Mutating a minibinder against a Sphaerochaeta phosphoesterase

Our target is a putative phosphoesterase from Sphaerochaeta, possibly one domain of it: MDTLLFSSDLHGSSSKLTTLLEKANTFQAKTLLLAGDTCPSEGSTFSEILRTSIVPIVMVRGNCDTQYAFHATGLTLPPLIRRFPFSGRTIIMIHGDRYFSPEELGLRPQDIVLSGHTHCPSLTIGGDGVIYVNPGSPSYPRSSYGETYGIIENGKIEIRSLATDIPLPDLQYYFMPLI

Our starting minibinder has 77 residues: LLSERLKRAFRREIQRNLRRGRPPKAEEHANDFLIYANVVRRRLGRRPVRFTGDEVARYLGLDEEAAAFVREVARRR

Structure prediction before any mutation:
């Protein structure tokens, strides 16, 4: 079915972006979602790969993402909030450095909120029935799990070790496919 | 395969890091090229290629120092 990869807080690392794009081929992912702090810079291989990527990349703006840097690389600054339809759910992408109310996000039960910012992977089902997920950072991890990334399919969300692709035990969620 | 702008970026970063005495960074960019070129090939429905260092050096237009460096990186992969 449809497979998405998700990541965050790449901070301009071309090797980590390249690794994620290779995984997109391995796992047949249609799209890579980036939850902010992508941090392109003029003339870098990171930014040229990002700009010309044959794997579609969908981004939101993080706290380190500037209009100047995106403009200098020929990229459009991403929005603060992005909605991505997926298998009868909505993935709401934010970075997590700013507060947005549930009304601003338009949250409904079984929606997925994808965030980053903390560099710490997490997966929580809220009392509201919303799935809150953070992939951590493949570049600058701040948890004992090390470098991580995420995968979403219809029926599962997993956060995985970047090095091994093994799902992390407490960071998996399996759910009823809606369509 | 890759845009001229991306090819120039790889060439610049490999050569720049070697001139600045940063071989691990230059190797990182060379590895990124080797991997990303095959990402693109696979998405276009083509088989992966094990690039020779000479092929990389010609494709990116590397100077002699960078070409020698990349030949060694490619040999190790």
């Amino acid at each position: 079915m449809d497979t998405l990869l998700f990541s965050s807080d790449l901070h301009g690392s071309s090797s980590k972006l390249t690794t994620l794009l290779e995984k997109a081929n391995t796992f047949q992912a249609k799209t890579l979602l980036l939850a902010g702090d992508t941090c392109p810079s003029e003339g870098s291989t990171f930014s040229e790969i990002l700009r010309t990527s044959i794997v579609p990349i969908v981004m939101v703006r993080g706290n380190c993402d500037t209009q100047y840097a995106f403009h200098a690389t020929g990229l459009t600054l991403p929005p603060l909030i992005r909605r991505f339809p997926f298998s009868g759910r909505t993935i709401i992408m934010i970075h997590g450095d700013r507060y947005f109310s549930p009304e601003e996000l338009g949250l409904r039960p079984q929606d997925i909120v994808l965030s980053g910012h903390t560099h710490c992977p997490s997966l929580t089902i809220g009392g509201d029935g919303v799935i809150y997920v953070n992939p951590g950072s493949p570049s600058y991890p701040r948890s004992s799990y090390g470098e991580t990334y995420g995968i979403i399919e219809n029926g599962k969300i997993e956060i995985r070790s970047l090095a091994t692709d093994i799902p992390l035990p407490d960071l998996q969620y399996y759910f009823m496919p809606l369509i | 395969l890759l845009s001229e702008r991306l090819k120039r970026a790889f060439r610049r970063e490999i050569q720049r890091n070697l001139r600045r005495g940063r071989p691990p960074k230059a190797e990182e960019h060379a590895n990124d090229f080797l991997i990303y070129a095959n990402v693109v090939r696979r998405r276009l429905g083509r088989r992966p290629v094990r690039f020779t260092g000479d092929e990389v050096a010609r494709y990116l237009g590397l100077d002699e120092e960078a070409a020698a460096f990349v030949r060694e990186v490619a040999r190790r992969r």

Two binder helices cover the site. Helix 1 lies against the target's Gly43, Thr45, Glu48, Ile49 and Arg51. Helix 2 runs along the target helix bearing Ser14, Ser15, Thr18, Leu21, Glu22 and Asn25, and ends near the target's Ile54 and Val55.

Every structure and binding verdict here comes from computation, not experiment. Each design mutates the incumbent, our best binder so far, and is compared with it.

1. We begin with R12A/R43H, which ranks worse. In helix 1, binder Arg12 hydrogen-bonds to the backbone of target Gly43, whereas alanine makes no lasting contact. In helix 2, Arg43 hydrogen-bonds to the target's Asn25 and the backbone of Ala24 and Ala29, while lying across Ile54 and Val55. Histidine keeps only the Ile54 contact, probably for lack of reach. The starting design stays.

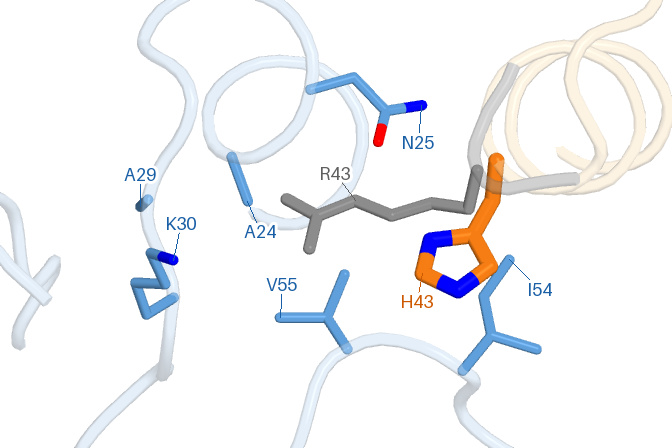
R43H beside target Ala24, Asn25, Ala29, Ile54 and Val55, with the old side chain gray, the new one orange and target residues blue. Dashes in these pictures mark polar contacts in a single prediction; the discussion ignores those that don't recur across predictions.

2. E13Y/I35V is a predicted loss. Binder Glu13, in helix 1, rests against target Thr45, but the bulkier tyrosine meets Ser44 instead. In helix 2, Val35 touches target Thr18 and Glu22 just as isoleucine does. That makes position 13 the likelier cause, though we cannot separate the two.

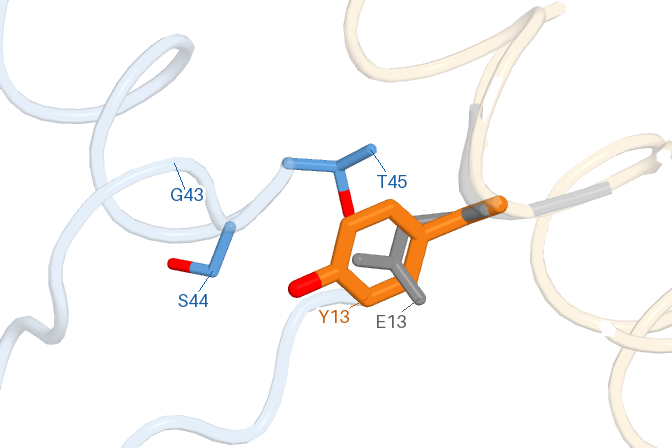
E13Y with target Gly43, Ser44 and Thr45.

3. V39D/R43W ranks far worse, and no reliable binding arrangement emerges. The incumbent's Val39 nestles against target Leu21 and Glu22, so aspartate would put a negative charge beside both a hydrophobic residue and another acid. Tryptophan could hardly reproduce the hydrogen bonds of binder Arg43. Both explanations are inferences from the incumbent's structure.

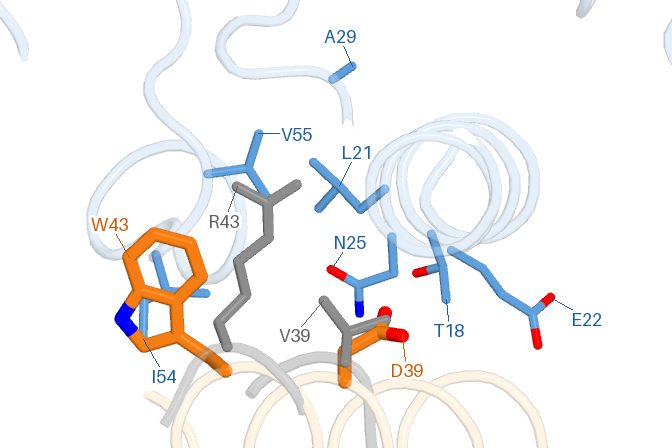
V39D/R43W laid onto the earlier design's pose, near target Leu21, Glu22, Asn25 and Ile54.

4. With V39K/V40S we get a large predicted loss, again without a trustworthy model of the complex. These helix 2 valines cover target Leu21 and Ile54, respectively. Lysine might seem a good partner for target Glu22, but trading both valines for polar residues plausibly removes too much hydrophobic surface.

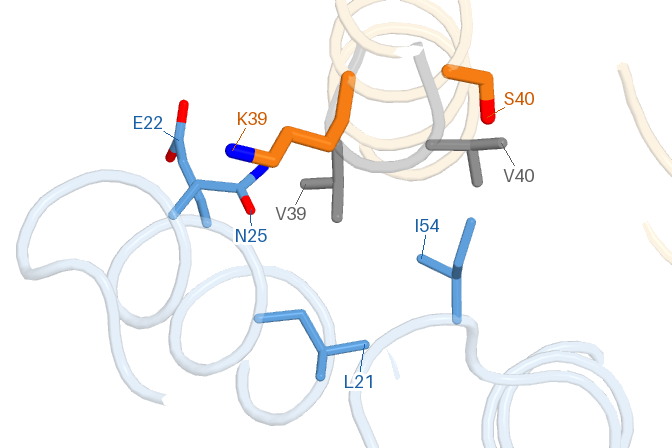
V39K/V40S placed in the earlier design's pose, with target Leu21, Glu22, Asn25 and Ile54.

5. R5I/V40I is far inferior by the score. Binder Arg5, in helix 1, forms a salt bridge with target Glu48 and also touches the like-charged Arg51. Isoleucine escapes that repulsion and still meets Glu48, but cannot pair with its charge. Binder Ile40, though larger than valine, only grazes target Ile54. The salt bridge may be worth more than the repulsion costs.

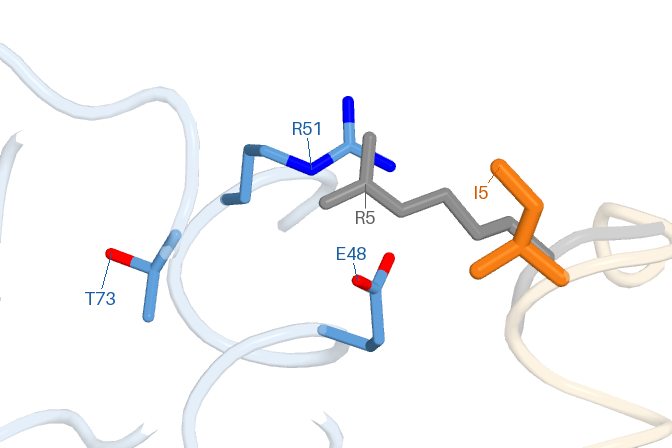
R5I with target Glu48, Arg51 and Thr73.

6. P24A/H29R ranks better and becomes the incumbent. Neither residue at binder position 24 holds a target contact, although alanine may suit helix 2 better than proline. Binder His29 hydrogen-bonds to target Thr45, while the longer arginine bonds to Ser14. Binder Glu13 now hydrogen-bonds to both the side chain and backbone of Thr45. That exchange of partners may outweigh the loss of a bond from binder Tyr36 to the target's Ile54 backbone.

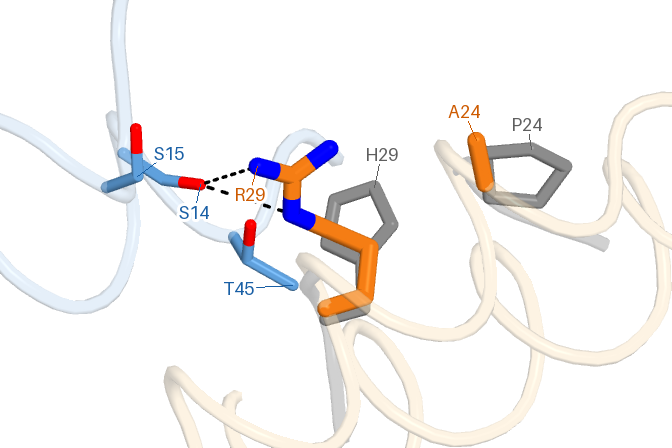
P24A/H29R with target Ser14, Ser15 and Thr45.

7. F10Y/L34F brings a predicted gain, and we carry both mutations forward. Tyr10, in helix 1, leans on target Thr45 as phenylalanine does, and position 34, in helix 2, has no steady target contact before or after. Elsewhere, binder Leu6 reaches Thr45, Glu28 and Arg29 gain hydrogen bonds to target Ser15, and Arg29 and Asp32 lose theirs to Ser14. The helices may be settling differently, but the mutated residues' own contacts do not explain the result.

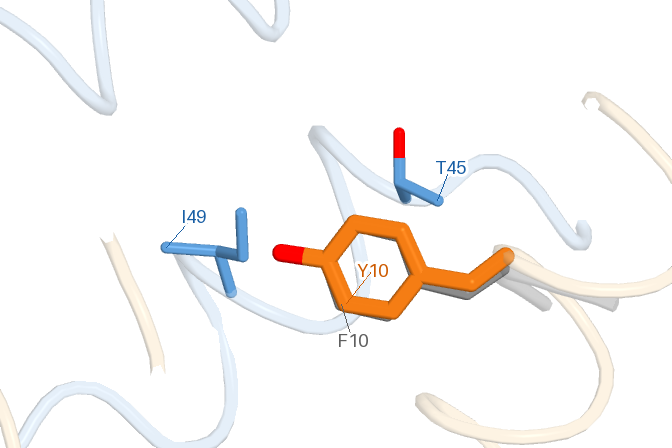
F10Y with target Thr45 and Ile49.

8. Next is I35T/P48A, which is superior by the score and takes over as incumbent. Binder Thr35 keeps isoleucine's contacts with target Thr18 and Glu22, while binder position 48 sits in a loop and has no persistent target contact either way. A hydroxyl could suit those polar neighbors, which the valine of design 2 could not offer. Still, no new hydrogen bond appears, and the contacts leave the gain unexplained.

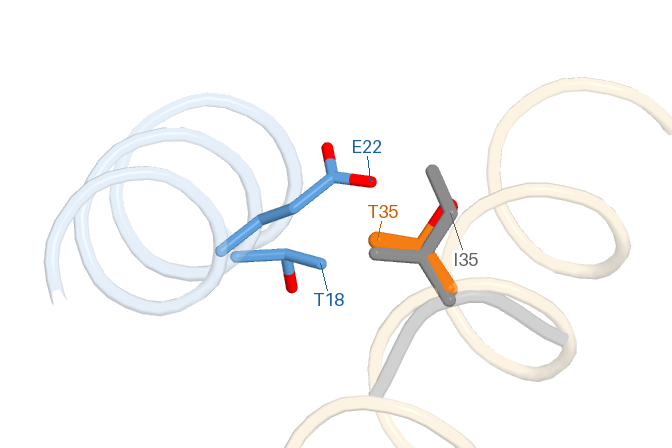
I35T with target Thr18 and Glu22.

9. E28D/R42N ranks worse. Both mutations shorten helix 2 side chains. Binder Glu28 sits against target Ser15, which aspartate scarcely reaches, while Asn42 preserves arginine's contact with target Asn25. Binder Val39 and Val40 gain contact with Asn25 and Ile54, respectively, but Arg29 leaves target Thr45. A looser fit around Ser15 and Thr45 may be the cost.

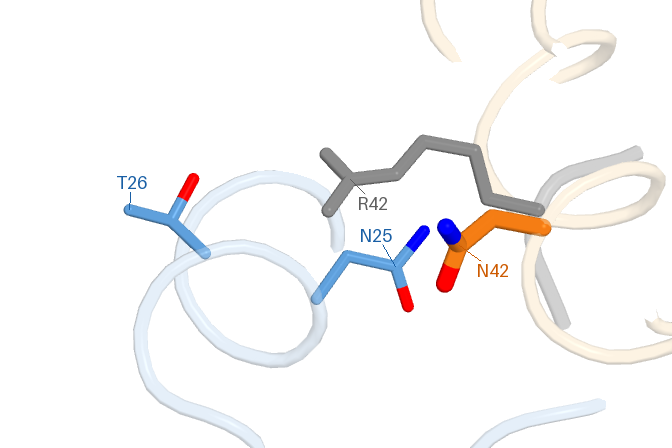
R42N with target Asn25 and Thr26.

10. For E13Q/E28T, the predicted loss is large. Binder Glu13 hydrogen-bonds to the side chain and backbone of target Thr45, yet glutamine, nearly the same size, only brushes Ser44 and Thr45. Binder Thr28 makes marginal contact with target Ser15, and Arg29 again leaves Thr45. Together with the earlier tyrosine, this suggests that position 13 needs a carboxylate to accept hydrogen bonds.

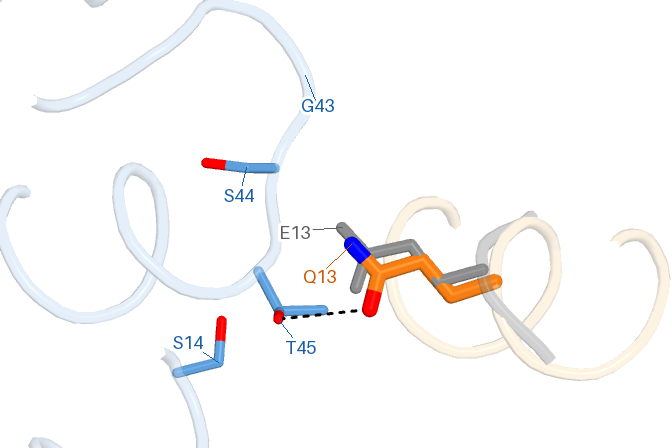
E13Q with target Ser14, Gly43, Ser44 and Thr45.

11. R5N/Y10R ranks far below the incumbent. Binder Asn5 touches target Glu48 without a salt bridge, as isoleucine did. Arg10 still meets target Thr45, but replaces an aromatic ring with a flexible, charged chain. Binder Glu13 loses its bond to the Thr45 backbone, and Glu28 and Arg29 lose contact with Ser15 and Thr45, respectively. The missing charge pair is a plausible contributor in both position 5 variants.

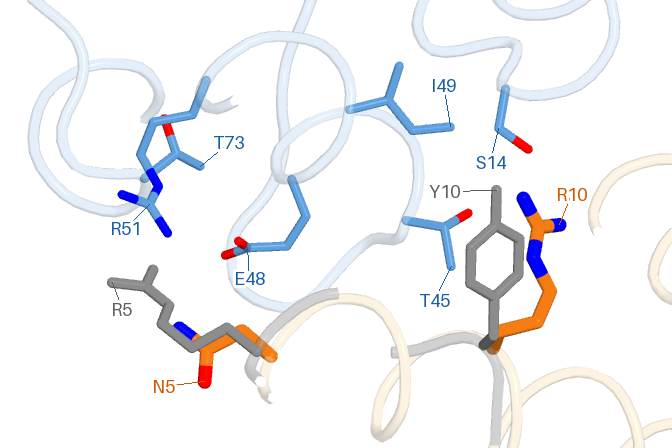
R5N/Y10R with target Thr45, Glu48, Ile49 and Arg51.

12. A9S/E28R is inferior by the score. Binder Ser9 touches target Thr45 as alanine does, gaining no hydrogen bond for its hydroxyl, and binder Leu6 and Glu13 lose their packing against that threonine. Binder Arg28 hardly meets target Ser15. Since shorter and longer replacements all loosen this contact, glutamate seems the best fit at 28.

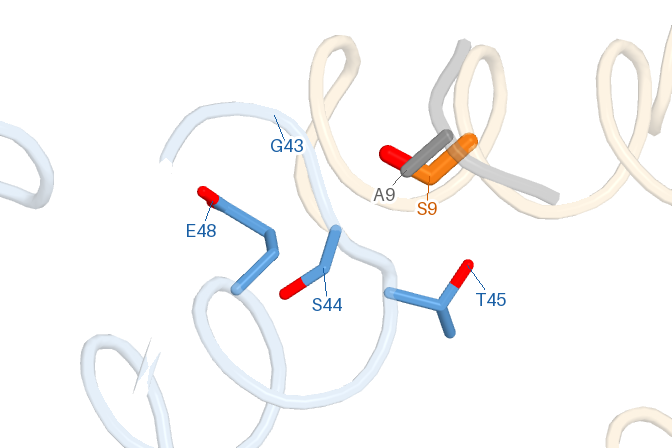
A9S with target Gly43, Ser44, Thr45 and Glu48.

13. D32E/V39A gives a predicted loss. In helix 2, Asp32 hydrogen-bonds to target Ser15, and glutamate extends to bond with Ser14 and the Ser15 backbone. Binder Ala39 keeps the backbone hydrogen bond to target Asn25 but gives up valine's contacts with Leu21 and Glu22, and binder Tyr36 also leaves Leu21. Uncovering that leucine may cost more than the new polar contacts return.

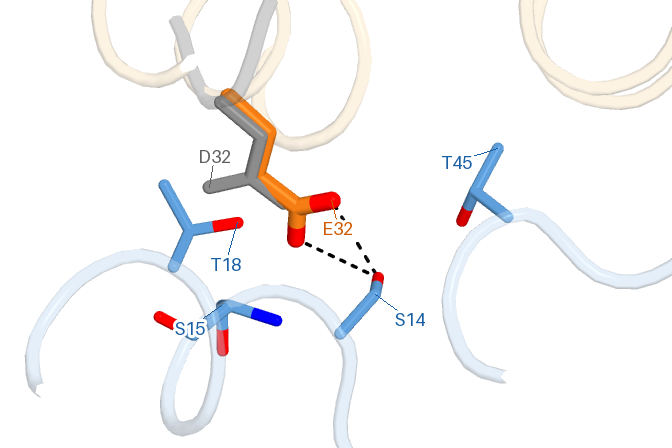
D32E with target Ser14, Ser15, Thr18 and Thr45.

14. D32P/L44V ranks far worse, with no dependable placement on the target. Proline cannot make the side-chain hydrogen bond from binder Asp32 to target Ser15, and is likely to distort helix 2. Valine at binder position 44 would shorten the leucine that rests on target Ile54. Either could be responsible.

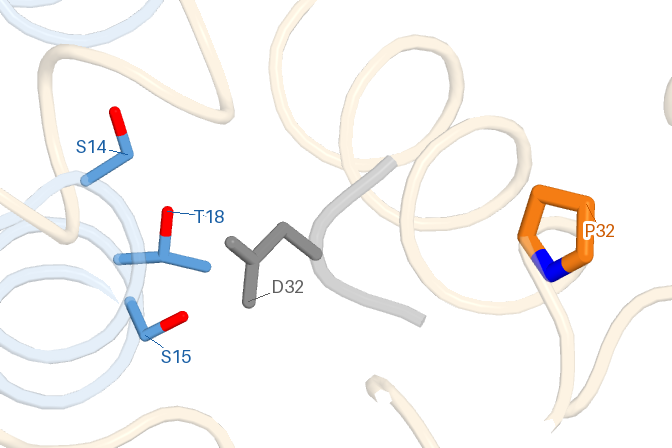
D32P overlaid on the earlier design's pose, with target Ser14, Ser15 and Thr18.

15. A9I/R43L produces a large predicted loss. Binder Ile9 spreads onto target Ser44 as well as Thr45, and Glu13 loses its hydrogen bonds to Thr45, perhaps through crowding. Binder Leu43 touches target Asn25, Ile54 and Val55 but makes none of arginine's hydrogen bonds. New links, including binder Ser3 to target Glu48 and a salt bridge from binder Arg42 to target Glu22, do not compensate.

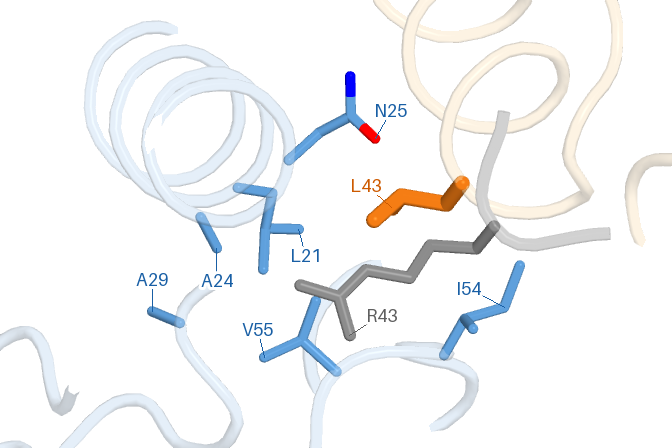
R43L with target Ala24, Asn25, Ala29, Ile54 and Val55.

16. A9L/D32T is far inferior by the score. Binder Leu9 meets target Gly43 and Glu48 instead of Thr45. Binder Thr32 stays against target Ser15 but lacks aspartate's hydrogen bond, and Arg29 loses Thr45. As with isoleucine, extra bulk at position 9 may disturb the seating of helix 1.

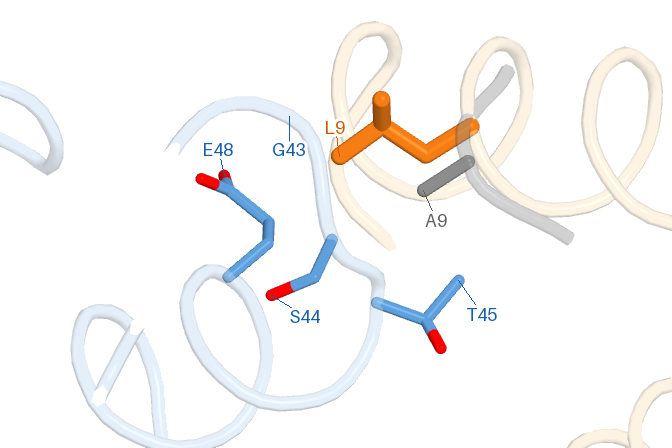
A9L with target Gly43, Ser44, Thr45 and Glu48.

The best overall is design 8, carrying F10Y/P24A/H29R/L34F/I35T/P48A. It ranks far better than the start, and its interface is predicted with confidence. Here is its sequence: LLSERLKRAYRREIQRNLRRGRPAKAEERANDFFTYANVVRRRLGRRAVRFTGDEVARYLGLDEEAAAFVREVARRR

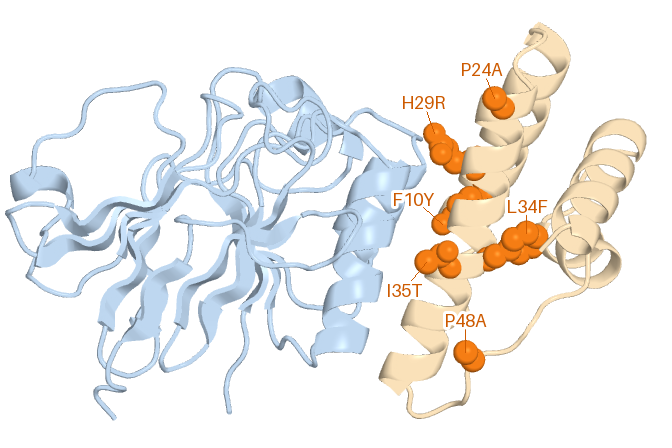
The whole final complex, with the target pale blue, the binder pale orange and side chains that differ from the start as orange spheres.

So what does this target want? Because the mutations come in pairs, preferences at single positions remain inferences. In helix 1, the predictions favor a close fit around target Thr45: a small alanine at 9, an aromatic at 10 and a hydrogen-bonding glutamate at 13, with Leu6 alongside. They also favor arginine at 5 to pair with target Glu48, and at 12 to reach the Gly43 backbone.

In helix 2, they favor polar residues around target Ser15, namely Glu28, Arg29 and Asp32, then threonine at 35 facing target Thr18 and Glu22. Further along, Tyr36, Val39 and Leu44 supply hydrophobic cover for target Leu21, Ile49 and Ile54, with valine retained at 40. Position 43 appears to need arginine, which combines hydrogen bonds to the target's Ala24, Asn25 and Ala29 with contact against Ile54 and Val55.

The predictions argue against bulk at 9, charge or a smaller side chain at 39, proline at 32, and giving up the charged side chains at 5, 13 or 43, even when new contacts appear elsewhere.